# Swapping side chains on a nanobody against a bacterial ferredoxin domain

The target was a (2Fe-2S) ferredoxin domain-containing protein from Paenibacillus pinisoli.

Target sequence: MMDSLEKHVFICDGICCVKKGDAHEVIAAFREELKATGMAAKIKVSEVRCMSRCADAGSMVVYPEGVWYQGVSTDDVREIVQQHFIEDRPVQERVAYSLSEEGKFVRSPLFPSDETIV

Starting nanobody, numbered sequentially along the chain: QVQLVESGGGLVQAGGSLRLSCAASGIISSIDQMGWYRQAPGKERELVAGIIIRSGTPYYADSVKGRFTISRDNAKNTVYLQMNSLKPEDTAVYYCAAYIYRRRLKYYWGQGTQVTVSS

Computed backbone of the complex, before any changes:
């Protein structure tokens, strides 16, 4: 039921995210961890071909808060589920962009260069 | 609401050191990151250093790596910036910042402290 959803997660499975990361394994790991933690009814996972962020490969977007992750691997899955999806605190080490109160996407200071405009 | 109070700025000779402090108060349990930005006259505000509160992981702008060290004292909710081997190019107003995510990202800023490095 869509009424029970708390978040909608979009995970890149495009060529860049498969080649630079393990996108299919990451997606499978998220679905498995959501099931294991009882979060599967609350968190929808959609696979998307390309979100035009190839330099941030391993890309994942979390709606509704507007957090864009970069470099997500299977090693990150448990932490993101526990810290972000359950505790509502994004994993700062992987955040590429966050949506501000002013409605602007703000680049993470950990990754200051953004040269990937497609 | 979060309030940030900086201290430790001043005038120093090139090659010298300063230590900046930033004490956070208010609703501080929500702070995800704290850090330092600087703004020189006619330039945009730029990152100097930051720290992820939950993990303690520091990060630095390339221009200060190896010279500046950020640290925290969780008991005092205070973040420090140790600035060594100072250069005239480091002259700026230094601002403390706190990064807070509550459905949307919000930055809180201190009022700034002047650092002047004379040649």
């Amino acid at each position: 039921m869509m009424d029970s959803l708390e978040k909608h997660v979009f995970i890149c499975d495009g060529i860049c995210c498969v080649k630079k990361g393990d996108a299919h394994e990451v997606i499978a790991a998220f679905r498995e961890e959501l099931k294991a933690t009882g979060m599967a009814a609350k968190i929808k996972v959609s696979e998307v071909r390309c979100m035009s962020r190839c330099a941030d490969a391993g890309s994942m977007v979390v709606y509704p808060e507007g957090v864009w992750y970069q470099g997500v691997s299977t090693d990150d899955v448990r932490e993101i589920v526990q810290q972000h999806f359950i505790e509502d605190r994004p994993v700062q080490e992987r955040v590429a962009y966050s949506l501000s109160e002013e409605g602007k996407f703000v680049r993470s200071p950990l990754f200051p260069s953004d040269e990937t405009i497609v | 609401q979060v309030q940030l109070v900086e201290s430790g700025g001043g005038l120093v000779q090139a090659g010298g050191s300063l230590r900046l402090s930033c004490a956070a108060s208010g609703i501080i349990s929500s702070i995800d990151q704290m850090g330092w930005y600087r703004q020189a006259p006619g330039k945009e505000r730029e990152l100097v250093a930051g720290i992820i509160i939950r993990s303690g992981t520091p990060y630095y702008a390339d221009s200060v790596k190896g010279r500046f060290t950020i640290s925290r004292d969780n008991a005092k909710n205070t973040v420090y910036l140790q600035m060594n081997s100072l250069k005239p190019e480091d002259t700026a107003v230094y601002y403390c910042a706190a990064y807070i995510y509550r459905r949307r990202l919000k930055y809180y800023w201190g009022q700034g402290t002047q650092v002047t490095v004379s040649s």

None of these nanobodies was made or assayed, so every structure and binding effect here is a computed prediction.

Step 1. The swap p.Tyr107Trp in CDR3 left the modelled interaction about the same. Tyrosine had only grazed the target's Val106 and Pro109, whereas the larger tryptophan packed against Val106. Elsewhere, the binder's Tyr101 lost its hydrogen bond to the backbone of target Glu65, which may have offset any gain. The starting nanobody remained the template, the best design so far and the base for the next swap.

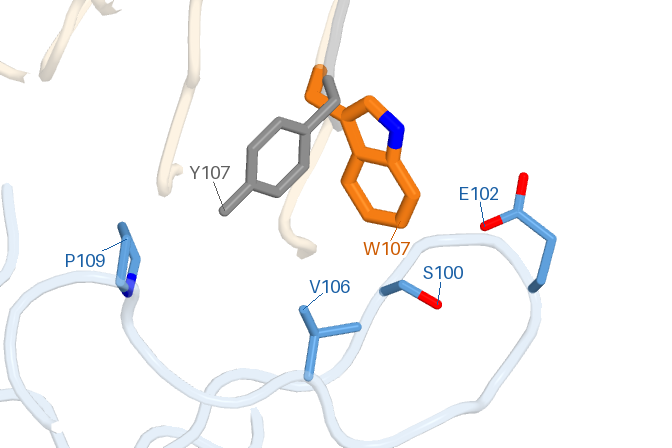
The p.Tyr107Trp swap near target Val106 and Pro109, with the old side chain in gray, the new one in orange and target residues in blue. Throughout, dashed lines are the polar contacts of just the one model drawn; the discussion ignores those that don't recur across predictions.

Step 2. With p.Gln33Glu in CDR1, the modelled interaction became far weaker. Glutamine had packed against and hydrogen-bonded to Gln92, on a target helix, and the variant could not be placed reliably. Glutamate has nearly the same shape but carries a charge and cannot donate a hydrogen bond, so this spot probably suited a neutral amide. The template kept Gln33.

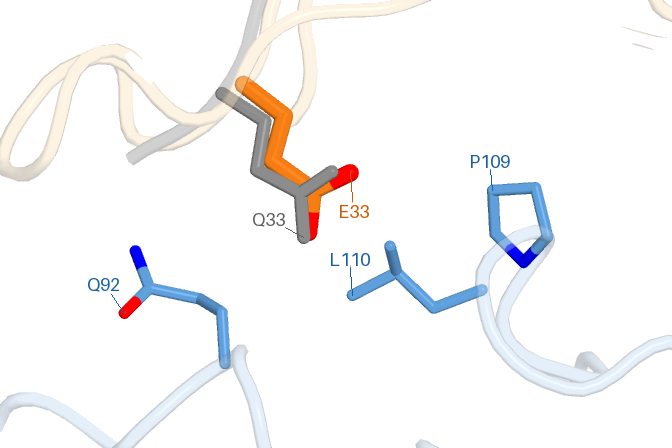
The p.Gln33Glu swap with target Gln92, Pro109 and Leu110.

Step 3. In CDR3, p.Leu105Asp sharply weakened the modelled interaction and was discarded. Leucine had rested on the target's Ser98, Ser100 and Val106, while its backbone hydrogen-bonded to the backbone of target Leu99 and Glu101. The variant had no trustworthy binding position. A short, charged side chain was presumably a poor substitute for a hydrophobic one fitted against these strands.

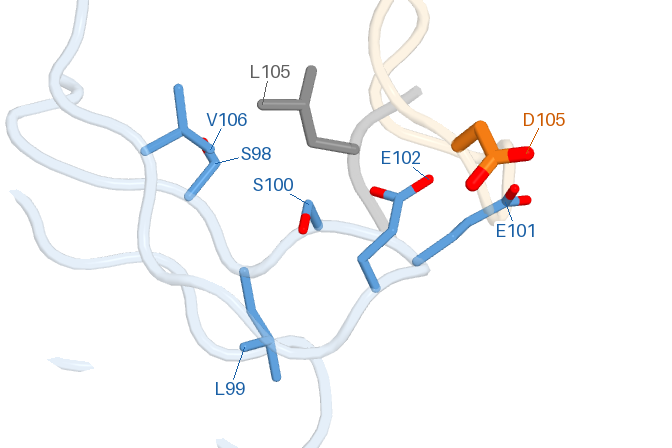
The p.Leu105Asp variant laid onto the earlier design's pose, with target Ser98, Leu99, Ser100, Glu101 and Val106.

Step 4. The modelled interaction grew stronger with p.Thr57Asn + p.Arg103Pro, in CDR2 and CDR3 respectively. Threonine had hardly reached target Glu93, but asparagine hydrogen-bonded to it. Proline, like the arginine before it, only brushed target Glu65. Neighbouring binder residues shifted too: Tyr99 left target Gln92 and Ser98 for Pro109, Tyr101 gave up its backbone bond to target Glu65 and packed on Gln92, and Arg102 bonded to the backbone of target Asp88. The new amide, a stiffer loop or both may have helped. This variant became the template.

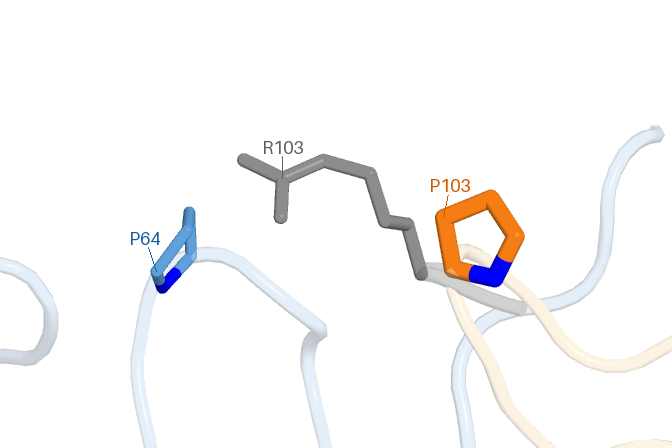
The p.Arg103Pro swap beside target Pro64.

Step 5. Removing a hydroxyl in CDR2 with p.Tyr59Phe made the modelled interaction weaker. Both rings packed on Pro109 and Leu110 in a target loop. The binder's Asp32 meanwhile traded its packing on target Gln92 for a backbone hydrogen bond. These contacts did not clearly explain the loss, and Tyr59 stayed.

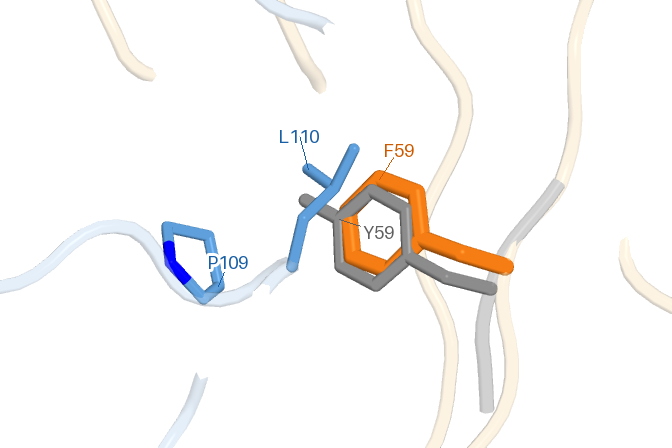
The p.Tyr59Phe swap against target Pro109 and Leu110.

Step 6. Next came p.Arg54Ala + p.Tyr99Ser, in CDR2 and CDR3, and the modelled interaction strengthened. Arginine had packed on and hydrogen-bonded to target Gln83 and formed a salt bridge with Glu87, while lying near the like-charged Arg89. Alanine scarcely reached Gln83 or Arg89. Tyrosine had leaned on target Pro109, but serine made no lasting contact, and the binder's Asp32 also lost its salt bridge to target Arg89. With so much contact lost, the gain had no obvious source. Both swaps entered the template.

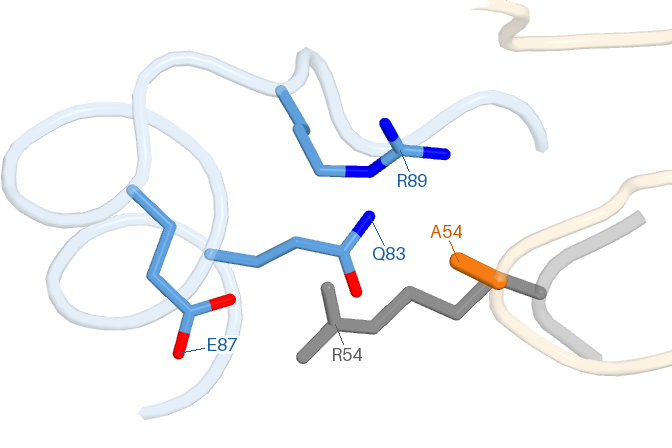
The p.Arg54Ala swap near target Gln83, Glu87 and Arg89.

Step 7. The CDR2 pair p.Ile52Leu + p.Asn57Ser gave a much weaker modelled interaction. Leucine covered the same target residues as isoleucine: Gln92, Glu93 and Leu110. The shorter serine, however, lost asparagine's hydrogen bond to Glu93. In CDR3, the binder's Arg102 let go of target Asp88 and Pro90, salt bridge included. Reach at position 57 may have mattered, though the changed shape at 52 could not be excluded. Neither swap was kept.

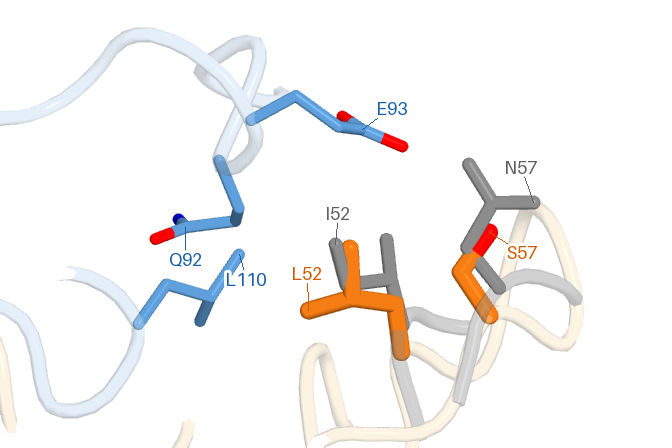
The p.Ile52Leu + p.Asn57Ser swaps with target Gln92, Glu93 and Leu110.

Step 8. After p.Ile31Gln + p.Arg104Tyr, in CDR1 and CDR3, the modelled interaction was far weaker. Ile31 had made a backbone hydrogen bond to target Arg89, while glutamine held no stable contact. Tyrosine kept arginine's packing on target Leu99, Ser100 and Glu101 and added Glu65. The binder's Arg102 again lost its hold on target Asp88 and Pro90. Loosening around that target loop was a plausible cause, but neither swap could be singled out, and the template stood.

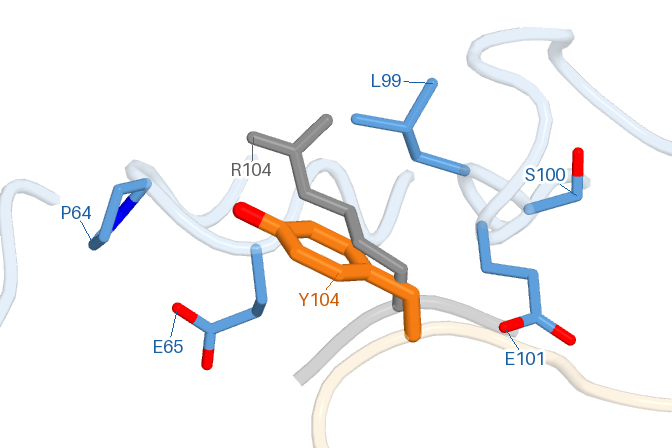
The p.Arg104Tyr swap with target Glu65, Leu99, Ser100 and Glu101.

Step 9. Shortening a CDR3 side chain with p.Lys106Ser made little difference to the modelled interaction. Lysine had both packed on target Glu101 and formed a salt bridge with it, and serine kept only the packing. The bridge seemed to be worth little, as is common for charge pairs that water can reach. The template retained Lys106.

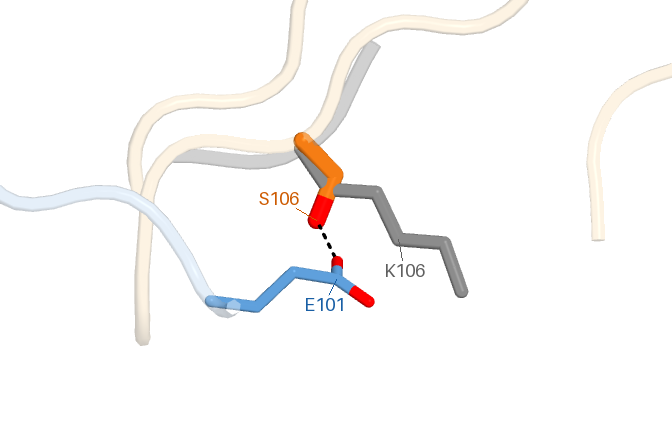
The p.Lys106Ser swap beside target Glu101.

Step 10. Combining p.Asp32Arg in CDR1 with p.Asn57Gln in CDR2 greatly weakened the modelled interaction. Aspartate had packed on target Gln92 and asparagine had bonded to Glu93, but the variant's placement was too uncertain to read new contacts from. Arginine might have been repelled by the target's nearby Arg89, or glutamine might have been too long for the Glu93 bond. Both were dropped.

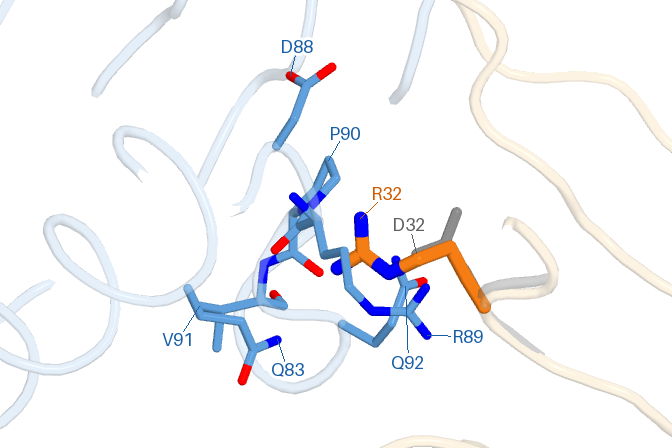
The p.Asp32Arg swap laid onto the earlier design's pose, with target Asp88, Arg89, Pro90 and Gln92.

Step 11. The CDR3 swap p.Leu105Ile left the modelled interaction much weaker. Isoleucine still packed on target Ser98, Ser100 and Val106 and kept the backbone pairing with Leu99, but the pairing with Glu101 disappeared. So did the salt bridge from the binder's Arg102 to target Asp88. Isoleucine branches closer to the backbone than leucine does, which may have nudged the loop out of place. Being hydrophobic was apparently not enough, and Leu105 stayed.

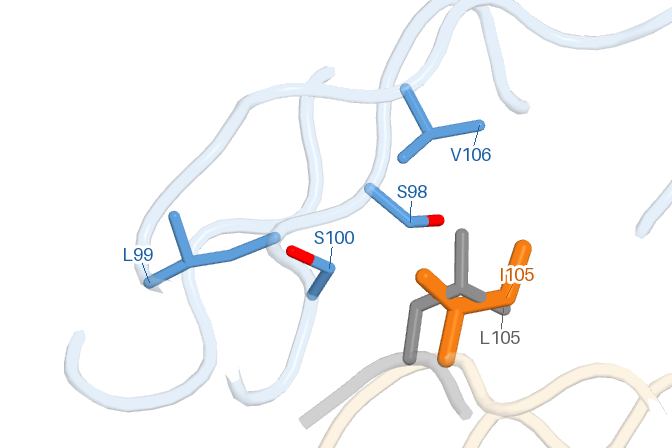
The p.Leu105Ile swap against target Ser98, Leu99, Ser100 and Val106.

Step 12. A far weaker modelled interaction followed p.Tyr59Lys in CDR2. Tyrosine had covered target Pro109 and Leu110, whereas lysine reached only Leu110, which the binder's Gln33 now touched as well. A flexible, charged chain was probably a poor match for this nonpolar patch. Given the smaller loss with phenylalanine, both ring and hydroxyl seemed to count, and the template kept its tyrosine.

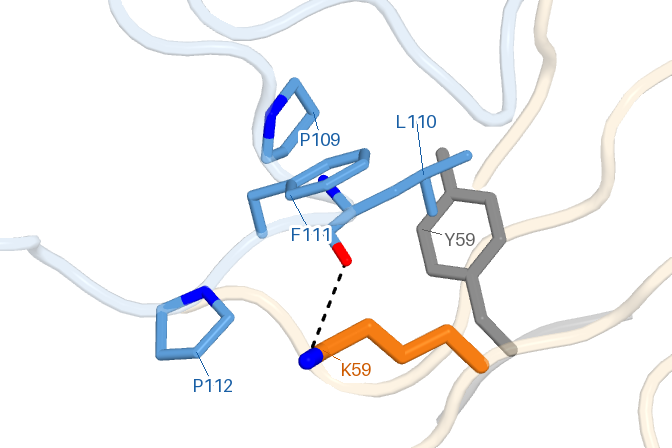
The p.Tyr59Lys swap near target Pro109 and Leu110.

Step 13. With p.Ser29Trp + p.Arg104Trp, in CDR1 and CDR3, the modelled interaction was essentially unchanged. Position 29 kept its hydrogen bond to target Arg89, made through the backbone and so available to either residue. Trp104 still packed on target Leu99 and Glu101, exchanging Ser100 for Glu65. Both sites appeared to have room for a large ring, at least in this combination, but neither swap was carried forward.

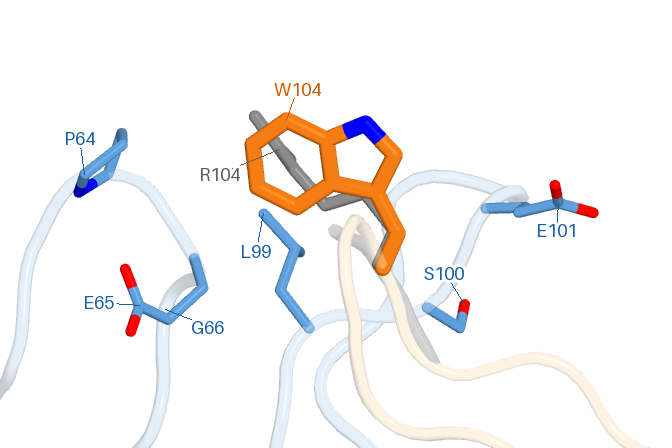
The p.Arg104Trp swap with target Glu65, Leu99, Ser100 and Glu101.

Step 14. Pairing p.Ser29Tyr in CDR1 with p.Leu105Ile in CDR3 weakened the modelled interaction severely. Ser29 had made its backbone bond to target Arg89 and Leu105 had sat on the strands around target Ser98 and Val106, but no dependable arrangement emerged for the variant. Since Ile105 alone had already caused a large loss, the result said little about Tyr29. The template was unchanged.

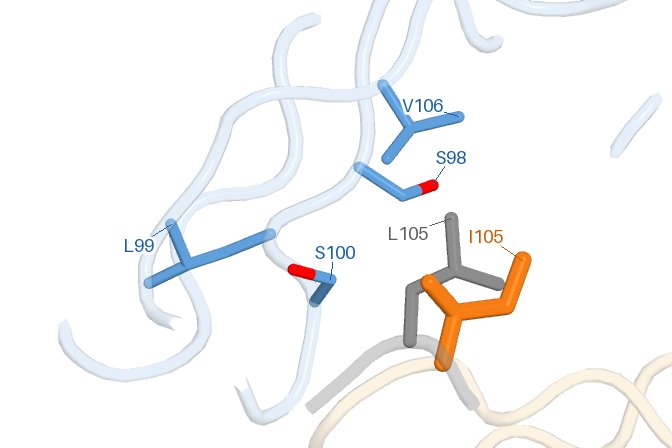
The p.Leu105Ile swap with target Ser98, Leu99, Ser100 and Val106.

Step 15. The modelled interaction turned far weaker with p.Asp32Gly + p.Tyr101Val, in CDR1 and CDR3. Aspartate had packed on target Gln92, and tyrosine had spanned target Pro90, Gln92 and Ser98. The variant could not be positioned with confidence. Both swaps removed bulk around Gln92, which may have left the middle of the interface underfilled, though their separate effects were unknown. Neither was adopted.

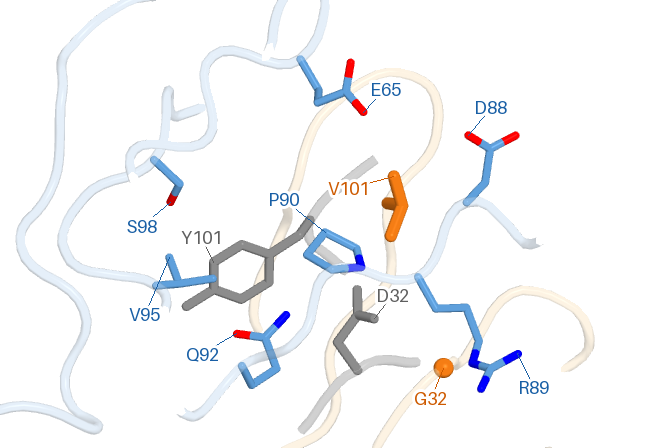
The p.Asp32Gly + p.Tyr101Val swaps with target Arg89, Pro90, Gln92 and Ser98.

Step 16. The CDR2 swap p.Ala54Arg made the modelled interaction stronger. Where alanine had only skimmed the surface, arginine again packed on and hydrogen-bonded to target Gln83 and formed a salt bridge with Glu87. Those helix contacts apparently outweighed the closeness of the target's positive Arg89. This variant became the template. It differed from the step 4 design only by Ser99, so the gain in step 6 could now be traced to p.Tyr99Ser, perhaps because a smaller residue let CDR3 settle better.

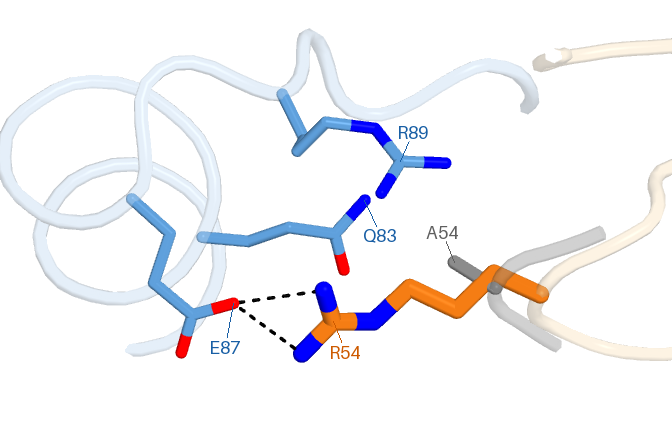
The p.Ala54Arg swap with target Gln83, Glu87 and Arg89.

Step 17. Under p.Tyr101Asn in CDR3, the modelled interaction weakened. Asparagine hydrogen-bonded to target Ser98 but gave up the ring's packing on Pro90, Gln92 and Ser98. Next door, the binder's Arg102 lost its packing and salt bridge with target Glu65, and moved from the vicinity of target Lys7 to lie against the equally positive Arg89. A polar bond seemingly could not replace the broad aromatic surface, so Tyr101 stayed.

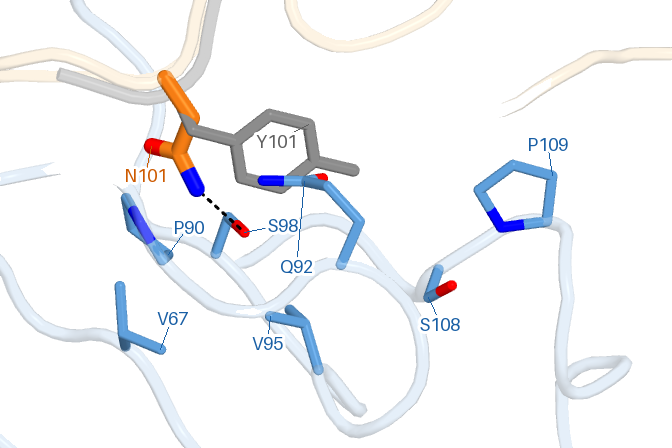
The p.Tyr101Asn swap with target Pro90, Gln92 and Ser98.

Step 18. The pair p.Gln33Glu + p.Ser99Trp, in CDR1 and CDR3, produced a much weaker modelled interaction. Glutamate packed on target Gln92 but lacked glutamine's hydrogen bond. Tryptophan reached target Pro109, as tyrosine once had, where serine made no lasting contact. Glu33 had been very costly by itself and could account for the loss, leaving tryptophan's share unclear. Both swaps were set aside.

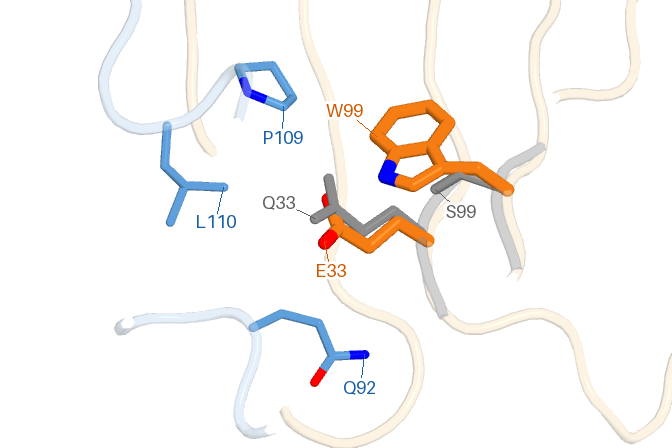
The p.Gln33Glu + p.Ser99Trp swaps with target Gln92, Pro109 and Leu110.

The best design overall was the template from step 16, carrying p.Thr57Asn + p.Tyr99Ser + p.Arg103Pro. Its modelled interaction was far stronger than that of the starting nanobody, and its interface was predicted with confidence.

Final nanobody: QVQLVESGGGLVQAGGSLRLSCAASGIISSIDQMGWYRQAPGKERELVAGIIIRSGNPYYADSVKGRFTISRDNAKNTVYLQMNSLKPEDTAVYYCAASIYRPRLKYYWGQGTQVTVSS

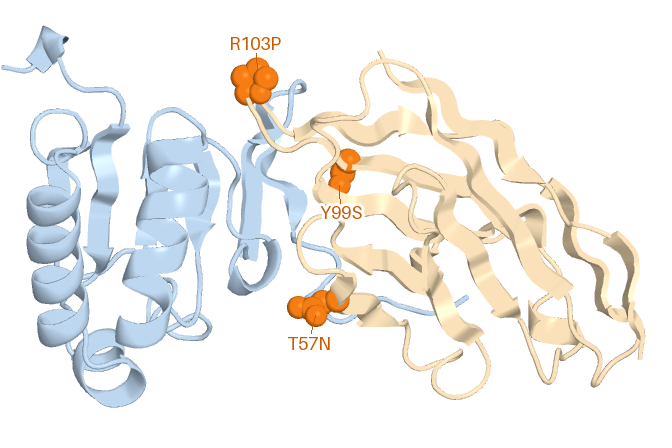
The whole final complex, with the target in pale blue, the binder in pale orange and the side chains that differ from the start as orange spheres.

The predictions favored a binder with closely fitted side chains at a few key positions. Binder position 105 needed leucine, packed on the target's strands with its backbone paired to Leu99 and Glu101. Tyrosine was preferred at 59, over target Pro109 and Leu110, and at 101, across target Pro90, Gln92 and Ser98. Facing the target's helices, the models favored neutral glutamine at 33 for Gln92 and arginine at 54 for Gln83 and Glu87. Asn57, bonded to target Glu93, and Pro103 helped as a pair, and position 99 did better with a small serine than with tyrosine.

Binder Ile31, Asp32 and Ile52 were changed only alongside other residues, always with large predicted losses, so keeping them was the cautious choice. The salt bridges from binder Arg102 to target Glu65 and Asp88 were also worth watching, since one or the other vanished in several weaker variants. Positions 106 and 107 looked more forgiving, as did 29 and 104 when both were tryptophan. The predictions argued against a negative charge at 33 or 105, isoleucine at 105, and giving up either tyrosine at 59 or 101.